# Nanobody mutations against a TonB family protein from Sphingomonas

The target is a TonB family protein from Sphingomonas, and the binder is a nanobody.

Target sequence: MNPSIPSEVRKRGISGTAYLVCRVQRNKHLRNCSVLKETPAGSGFGAAALAASPKFRIYPPEVDGKPSDLAWVIVPIEYHFQE

Starting nanobody, the first parent sequence: QVQLVESGGGSVQAGGSLRLSCAASGNTGSIVMWGWFRQAPGKEREGVAALASIVDTTYYADSVKGRFTVSLDNAKNTVYLQMNSLKPEDTALYYCAAQVRRGRYIVLSWSAFDYWGQGTQVTVSA

The two are predicted to dock like this:
């Protein structure tokens, strides 16, 4: 299911960013995601990004020269208004 | 490439305060996480404080929580470490470090810092 962008946000034509904090899995899936920040505050972009997060794929970061498939990351998700 | 230069170290009595500065130059727009580390004689280097400025989030070692504060002057590309209520145990060489963007995310690990300063000495006498 595509994340629902709140209808009021769509009607107002707002761009913004959601910041999720998640644990990256070896299979590139994200687990244990939560919303860290959204801009504008109260926009709903955080909830939209969280709902979409099962579809995100992130290559596990390297830590000490080794792939770390259980690393915590902050993931910026940008939403751009398109006229 | 990012260059980091620390300053503000020195000697102080226990209970005193110091403010460290770290000026960044080069590709500073790529920095996603700023960090302060320290290494005491005979010990391994440890993370002290970190700042993910785009999300206004800070992280501190338990031993310094409530006493140390990391902050950033983005216009000057300078990160600070305000150290209050200093103890002899805080005596160490303090390093500034930076994590640069290497994808579309920020890695939350003390092991994920890419660039390092040369360090500034802090000595706290009893």
């Amino acid at each position: 299911m595509n994340p629902s962008i709140p209808s009021e946000v769509r009607k107002r034509g707002i761009s913004g960013t959601a910041y999720l904090v998640c644990r990256v899995q070896r299979n590139k899936h994200l687990r244990n995601c939560s919303v860290l920040k959204e801009t504008p505050a109260g926009s709903g972009f955080g909830a939209a990004a969280l709902a979409a997060s099962p579809k995100f794929r992130i290559y596990p970061p390297e830590v000490d020269g080794k792939p770390s498939d259980l690393a915590w990351v902050i993931v910026p998700i940008e939403y751009h208004f398109q006229e | 490439q990012v260059q980091l230069v620390e300053s503000g170290g020195g000697s102080v009595q226990a209970g005193g305060s110091l403010r460290l500065s770290c000026a960044a130059s080069g590709n500073t727009g790529s920095i996603v996480m700023w960090g302060w580390f320290r290494q005491a004689p005979g010990k391994e280097r440890e993370g002290v404080a970190a700042l993910a400025s785009i999300v206004d989030t800070t992280y501190y070692a338990d031993s310094v929580k409530g006493r140390f504060t990391v902050s950033l002057d983005n216009a000057k590309n300078t990160v600070y470490l305000q150290m209050n209520s200093l103890k002899p145990e805080d005596t160490a060489l303090y390093y500034c470090a930076a994590q640069v963007r290497r994808g579309r995310y920020i890695v939350l690990s003390w092991s994920a810092f890419d660039y390092w300063g040369q360090g500034t000495q802090v000595t706290v006498s009893a």

Every structure and every verdict on binding here was computed; none was measured in an experiment. Residues are numbered sequentially along each chain, not by an antibody scheme, and "the parent sequence" always means the best design so far.

## Leu108→Met

The first mutation replaced Leu108, in CDR3 of the nanobody, with methionine. The leucine lay against the target's Trp72, Val73 and Ile74, and its backbone hydrogen-bonded to the backbone of Trp72.

Predicted binding went down, plainly but not drastically, so the leucine stayed. Met108 kept the backbone hydrogen bond and all three side-chain contacts, and even reached the target's Val21. The contact list therefore doesn't explain the loss. One possible reason is that methionine's longer, more flexible side chain is costlier to hold in place than leucine's.

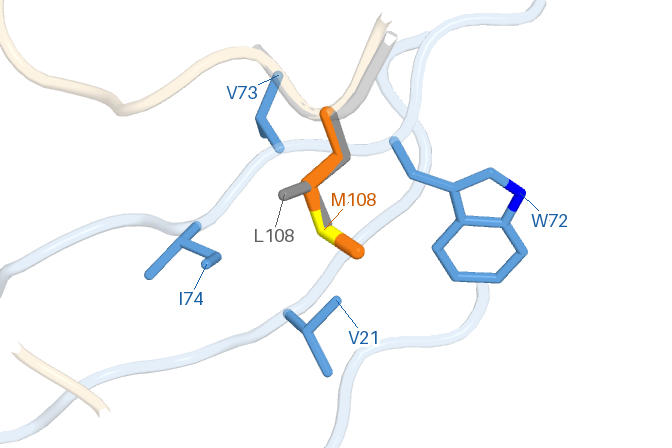
Close-up of Leu108→Met, with the old side chain in gray, the new one in orange and the target's Val21, Trp72, Val73 and Ile74 in blue. These views use one predicted model apiece and draw its polar contacts as dashes; the discussion ignores those that don't recur across predictions.

## Val107→Ile/Ser111→Ala

This round changed two CDR3 residues together. Val107 sat against the target's Pro61, in a loop, while Ser111 made only slight contact with Val63 and Asp64 in the same loop.

If tested, the double mutant would be expected to come out about level with the parent sequence, which was left unchanged. Ile107 still covered Pro61, and Ala111 brushed Val63 but no longer Asp64. Both swaps were small: one aliphatic side chain for another, and the loss of a hydroxyl that had been doing little. That probably accounts for the flat result, although two opposing effects could also have cancelled.

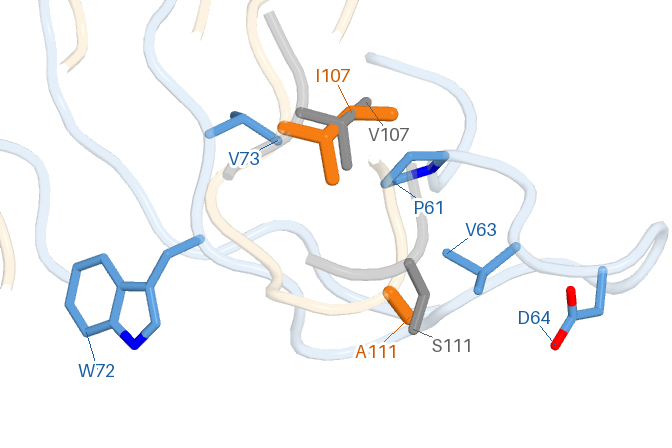
Close-up of Val107→Ile/Ser111→Ala, with the target's Pro61, Val63, Asp64, Trp72 and Val73.

## Val55→Ile/Arg101→Phe

Here one mutation fell in CDR2 and the other in CDR3. Val55 nestled among the target's Tyr19, Leu36, Lys37 and Ile74. Arg101 only grazed Pro76.

Swap in both and the nanobody ended up, by prediction, a far weaker binder; neither was kept. Ile55 held on to Leu36 and Ile74 but lost Tyr19 and Lys37, while Phe101 gained a proper contact with Pro76. The extra bulk of isoleucine may have suited the space at position 55 poorly, but the phenylalanine changed in the same round and could share the blame.

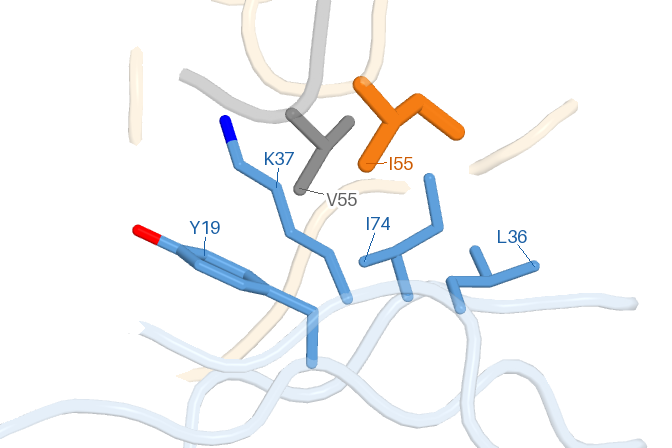
Close-up of Val55→Ile, with the target's Tyr19, Leu36, Lys37 and Ile74.

## Val55→Met/Tyr105→Phe

Val55 changed again, this time to methionine, along with Tyr105 in CDR3. Val55 had the same four neighbors as before. Tyr105 spread over the target's Ile58, Pro61, Val73 and Val75, and its side chain hydrogen-bonded to the backbone of Tyr59.

One would expect this variant to bind the target much more weakly than the parent sequence, which carried on unaltered. The model gave no trustworthy arrangement of the two proteins, so there are no new contacts to read. Phenylalanine lacks tyrosine's hydroxyl and could not have made that side-chain hydrogen bond, which may have contributed. The round can't separate this from the effect of the methionine.

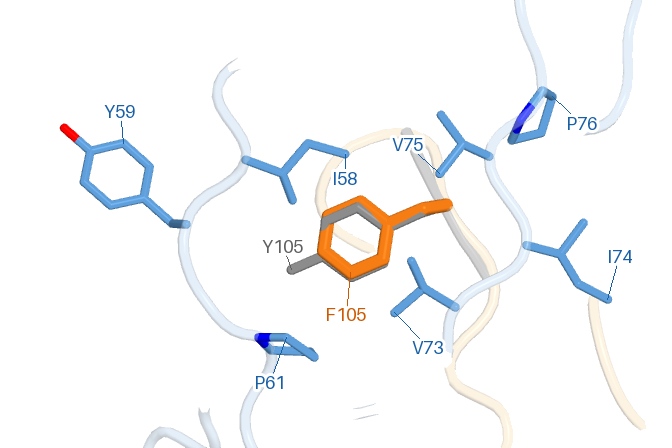
Close-up of Tyr105→Phe, with the target's Ile58, Tyr59, Pro61, Val73, Ile74, Val75 and Pro76.

## Leu108→Gln/Ser111→Asp

Both mutations lay in CDR3. Leu108 still covered Trp72, Val73 and Ile74 of the target and paired with Trp72 through its backbone; Ser111 touched Val63 and Asp64 lightly.

The variant's predicted affinity for the target decreased sharply, and the parent sequence stayed as it was. Again, no reliable complex emerged. Glutamine would put a polar group among largely hydrophobic neighbors, and Asp111 would bring a negative charge near the target's own Asp64. Either is a plausible cause, and the round doesn't tell them apart.

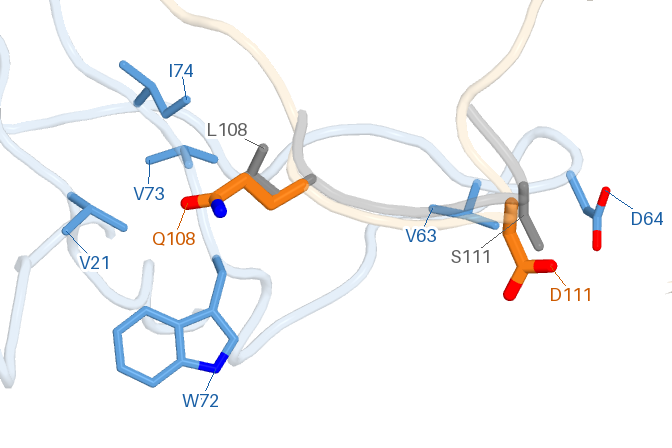
Close-up of Leu108→Gln/Ser111→Asp, with the target's Val21, Val63, Asp64, Trp72, Val73 and Ile74.

## Ser111→Gly

Position 111 was now changed alone, from serine to glycine. The serine had made only its faint contacts with the target's Val63 and Asp64.

Predicted binding went up, a plain improvement, and Gly111 joined the parent sequence. The glycine's backbone now hydrogen-bonded to the backbone of Asp64, and the neighboring Ser109 of the nanobody came to rest on Val63. With no side chain in the way, the chain could probably approach this loop more closely.

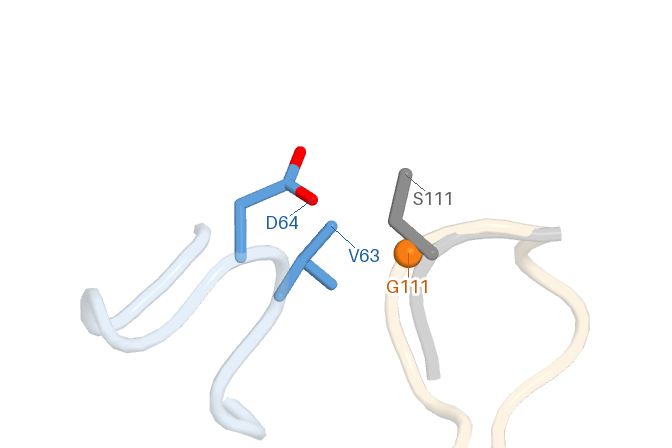
Close-up of Ser111→Gly, with the target's Val63 and Asp64.

## Thr57→Arg/Arg104→Gly/Tyr105→Glu/Val107→Thr

Four mutations arrived together, one in CDR2 and three in CDR3. Thr57 skimmed the target's Leu36, and Arg104 skimmed Ile74, Val75 and Pro76. Tyr105 had its broad set of contacts and its hydrogen bond to Tyr59, and Val107 covered Pro61.

If tested, the quadruple mutant would be expected to come out ahead of the parent sequence, and all four mutations were carried forward. Arg57 settled on Leu36, and Thr107 kept Pro61. Gly104 still skimmed Ile74 and Pro76, but Glu105 touched only Val73. Elsewhere, Val55 let go of Lys37 and Leu108 of Val73. On balance the interface lost contacts, so the contacts don't explain the gain, and no single mutation can be credited.

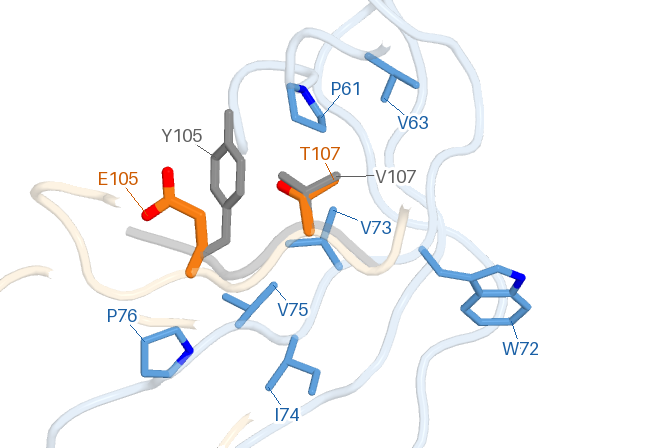
Close-up of Tyr105→Glu/Val107→Thr, with the target's Pro61, Val63, Trp72, Val73, Ile74, Val75 and Pro76.

## Val55→Ile/Ile106→Gln/Leu108→Phe/Gly111→Asp

This round altered four contact positions. Val55 now touched the target's Tyr19, Leu36 and Ile74. Ile106 lay on Ile74 and paired with it backbone to backbone. Leu108 did the same with Trp72, while also touching Ile74, and Gly111 held its backbone hydrogen bond to Asp64.

Swap in all four and the nanobody ended up, by prediction, a far weaker binder, so none was adopted. The model found no dependable pose. A polar glutamine facing Ile74 and a negative charge beside Asp64 both look unfavorable, but with four changes at once the cause stays open.

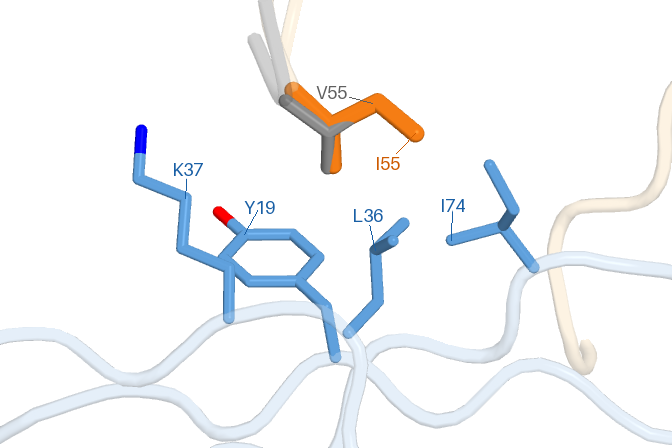
Close-up of Val55→Ile, with the variant laid onto the earlier design's pose and the target's Tyr19, Leu36, Lys37 and Ile74 shown.

## Arg57→Gln/Gly104→Arg/Glu105→Tyr/Gly111→Ser

Three of these mutations restored starting residues: Arg104, Tyr105 and Ser111. The fourth put glutamine at position 57. Before the change, Arg57 sat on the target's Leu36, Gly104 skimmed Ile74 and Pro76, Glu105 touched Val73, and Gly111 paired with Asp64 through its backbone.

One would expect this variant to bind the target much more weakly than the parent sequence, which was retained. Yet the contacts looked rich. Tyr105 recovered Ile58, Pro61, Val73, Val75 and its hydrogen bond to Tyr59's backbone, and Gln57 stayed on Leu36. Arg104 grazed Met1 as well as Ile74, Val75 and Pro76. Ser111 touched Val63 and hydrogen-bonded to Asp64, though the backbone-to-backbone pairing was gone. Losing that pairing may have mattered, but this round alone can't show it.

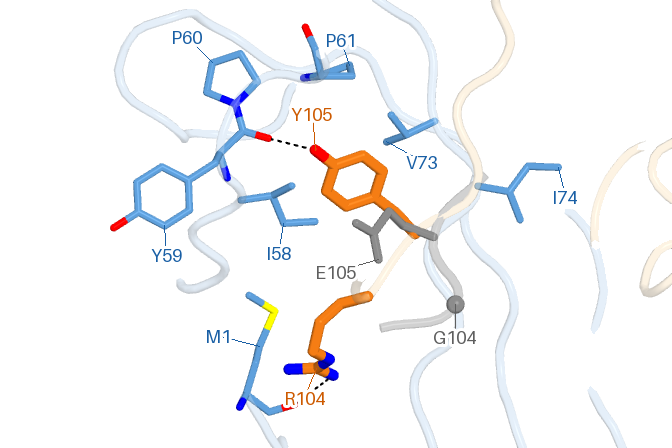
Close-up of Glu105→Tyr/Gly104→Arg, with the target's Met1, Ile58, Tyr59, Pro60, Pro61, Val73 and Ile74.

## Leu108→Ala

Leu108 was cut back to alanine with nothing else changed. The leucine had rested on the target's Trp72 and Ile74, with its backbone paired to Trp72.

The variant's predicted affinity for the target decreased steeply, and Leu108 remained. No convincing complex was produced. Alanine is hydrophobic too, but much smaller, so it probably left too little surface to cover Trp72 and Ile74.

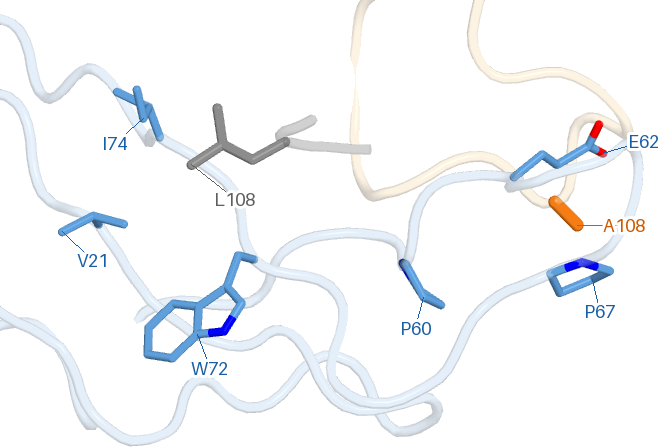
Close-up of Leu108→Ala, with the variant laid onto the earlier design's pose and the target's Val21, Pro60, Glu62, Pro67, Trp72 and Ile74 shown.

## Gly111→Ser

This single mutation put the starting serine back at position 111, where the glycine's backbone had been hydrogen-bonded to Asp64 of the target.

Predicted binding went down, and by a wide margin, so the glycine was kept. Ser111 rested on Val63, but the backbone hydrogen bond to Asp64 disappeared, and Ser109 lost its own contact with Val63. The likely reason is that even a small side chain here interferes with the backbone pairing.

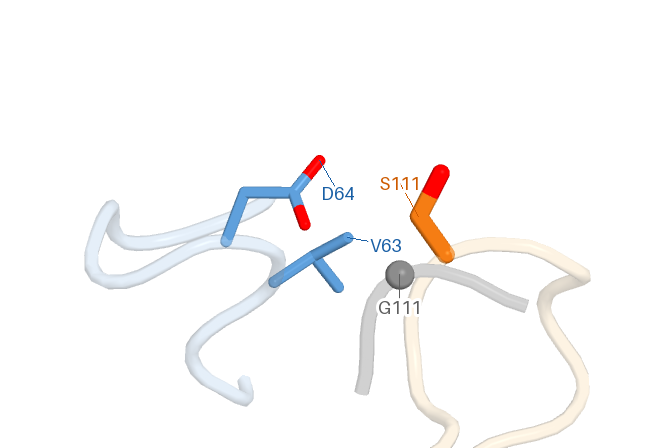
Close-up of Gly111→Ser, with the target's Val63 and Asp64.

## Leu108→Asp

Position 108 was tested next with aspartate. The leucine it replaced was still seated on the target's Trp72 and Ile74 and paired with Trp72's backbone.

If tested, this variant would be expected to come out far behind the parent sequence, which did not change. The nanobody was modelled in a different pose, with Asp108 only brushing the target's Arg57 and Tyr59. A negative charge is poorly suited to a hydrophobic contact, and that probably cost the original placement.

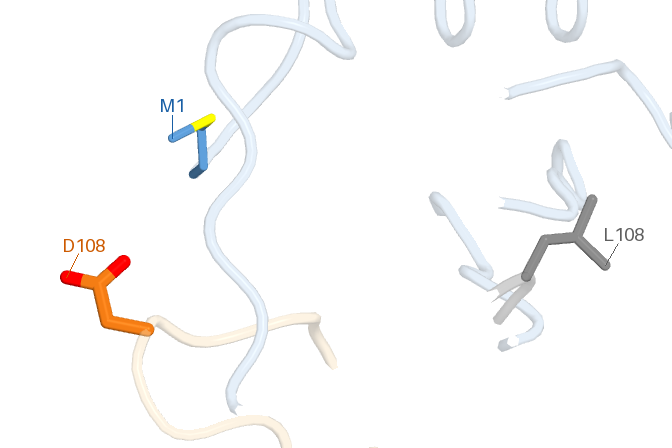
Close-up of Leu108→Asp, with the old binder laid onto the new pose and the target's Met1 shown.

## Ile54→Val/Arg57→Glu/Thr107→Arg/Gly111→Ser

Two CDR2 and two CDR3 mutations came together. Ile54 sat on the target's Tyr19, with its backbone hydrogen-bonded to Lys37. Arg57 covered Leu36, Thr107 covered Pro61, and Gly111 paired with Asp64.

Swap in the set and the nanobody ended up, by prediction, a far weaker binder; none of the four was kept. Val54 reproduced both of isoleucine's interactions, and Arg107 stayed on Pro61. Glu57 merely grazed Leu36, and Ser111 merely grazed Val63. Several neighbors shifted as well: Val55 exchanged Ile74 for Lys37, Glu105 gained Ile58, Leu108 gained Val73, and Ser109 lost Val63. Gly111→Ser had been heavily damaging on its own, so it could account for much of the drop, leaving the other three unjudged.

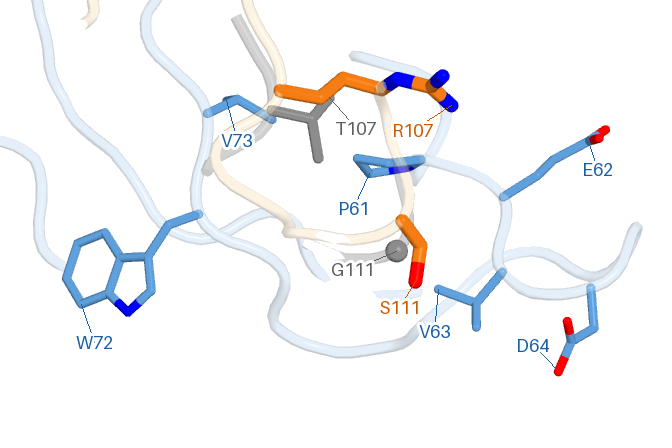
Close-up of Thr107→Arg/Gly111→Ser, with the target's Pro61, Glu62, Val63, Asp64, Trp72 and Val73.

## Ile106→Asn/Ser109→Gly

Both mutations were in CDR3. Ile106 lay against the target's Ile74 and paired with its backbone, while Ser109 rested on Val63.

One would expect the double mutant to bind the target much more weakly than the parent sequence, which went forward intact. The predicted pose moved: Asn106 skimmed Glu78 and His80, and Gly109 skimmed Pro76. Replacing a hydrophobic side chain with a polar one opposite Ile74 probably weakened the original placement, though the glycine may have contributed.

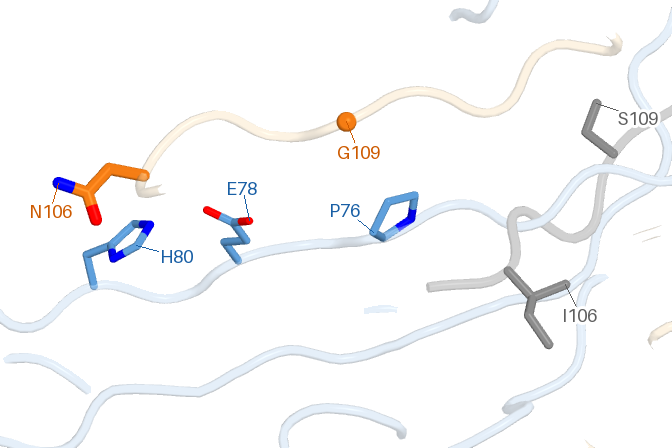
Close-up of Ile106→Asn/Ser109→Gly, with the old binder laid onto the new pose and the target's Pro76, Glu78 and His80 shown.

## Gly111→Glu

Glutamate now replaced Gly111, whose backbone was paired with that of the target's Asp64.

The variant's predicted affinity for the target decreased greatly, and Gly111 stayed. Glu111 leaned on Val63, but the backbone hydrogen bond was lost, along with Ser109's contact with Val63. Val55 gained Lys37 and Leu108 gained Val73, while Glu105 traded Val73 for Ile58. These gains evidently did not compensate. Placing a negative side chain near Asp64 probably added repulsion.

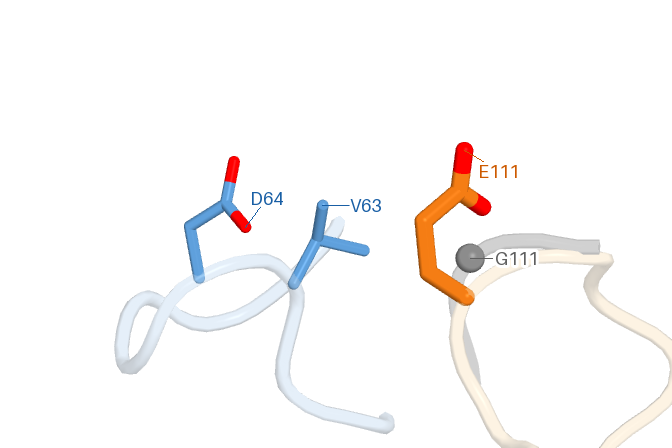
Close-up of Gly111→Glu, with the target's Val63 and Asp64.

## Ile54→Val/Gly103→Asn

This round paired a CDR2 mutation with one in CDR3. Ile54 sat on the target's Tyr19 and hydrogen-bonded through its backbone to Lys37; Gly103 just touched Pro76.

Predicted binding went up, again a plain gain, and both mutations entered the parent sequence. Val54 preserved the contact with Tyr19 and the backbone hydrogen bond, and Asn103 touched Pro76 as lightly as the glycine had. The one listed shift was Glu105 moving from Val73 to Ile58. That is too little to explain the improvement, and the two mutations can't be separated.

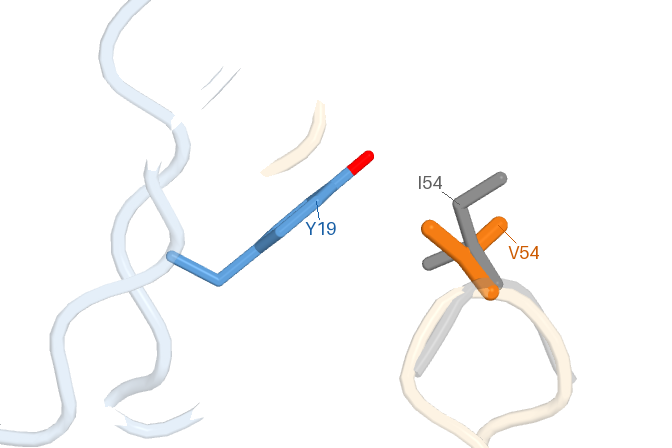
Close-up of Ile54→Val, with the target's Tyr19.

## Leu108→Tyr

Leu108 was replaced by tyrosine. The leucine still covered the target's Trp72 and Ile74 and kept its backbone pairing with Trp72.

If tested, this variant would be expected to come out far behind the parent sequence, so the leucine was retained. The model offered no credible pose. Tyrosine is larger than leucine and carries a polar hydroxyl, so it was probably a poor fit for the space leucine had filled.

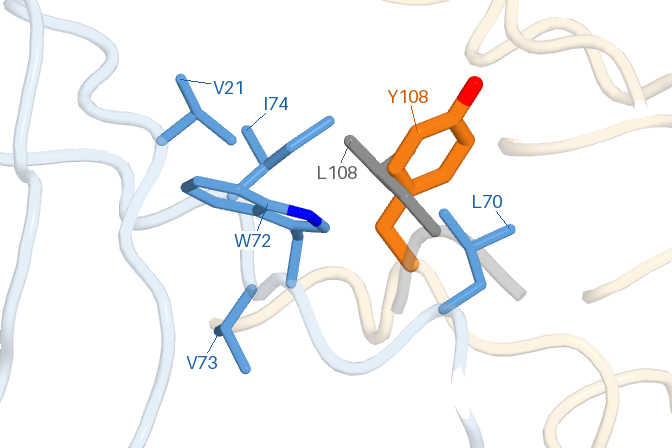
Close-up of Leu108→Tyr, with the target's Val21, Leu70, Trp72, Val73 and Ile74.

## The final design

The best design overall was the parent sequence as it stood after Ile54→Val/Gly103→Asn. It differs from the start by those two mutations plus Thr57→Arg, Arg104→Gly, Tyr105→Glu, Val107→Thr and Ser111→Gly. It was predicted to bind far better than the starting nanobody, in a confidently modelled complex.

Final sequence: QVQLVESGGGSVQAGGSLRLSCAASGNTGSIVMWGWFRQAPGKEREGVAALASVVDRTYYADSVKGRFTVSLDNAKNTVYLQMNSLKPEDTALYYCAAQVRRNGEITLSWGAFDYWGQGTQVTVSA

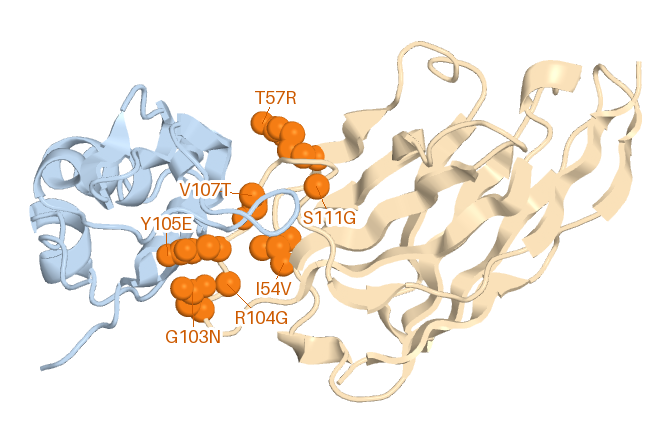
The whole final complex, with the target in pale blue, the binder in pale orange and the side chains that differ from the start as orange spheres.

## What this target wants from a binder

The predictions favor a CDR3 that pairs by backbone with the target's Trp72, Ile74 and Asp64 and sets hydrophobic side chains against the strand between them.

Position 108 gave the clearest lesson: keep leucine. Methionine alone was plainly worse, and alanine, aspartate and tyrosine alone were far worse. Glutamine and phenylalanine appeared only in combinations that also fell badly. The site seems to want a mid-sized aliphatic side chain and to reject charge.

Position 111 favors glycine. Going from serine to glycine helped, going back hurt badly, and glutamate alone was also poor. Aspartate failed only in company, but a negative charge beside Asp64 is best avoided.

Isoleucine at 106 looks valuable against Ile74, since both polar replacements sat in sharply weaker variants, though never alone. Valine at 55 is likewise the safer choice: isoleucine and methionine were tried only alongside other changes, and every such variant did much worse. At 54, a branched aliphatic residue serves Tyr19, and valine kept isoleucine's contacts.

Other positions are less settled. Valine, isoleucine, threonine and arginine at 107 all reached Pro61. Arginine at 57 covered Leu36, and glutamate there only grazed it. Glutamate at 105 arrived within a favorable group, despite making fewer contacts than tyrosine. That is a useful caution: on this target, more contacts did not reliably mean stronger predicted binding.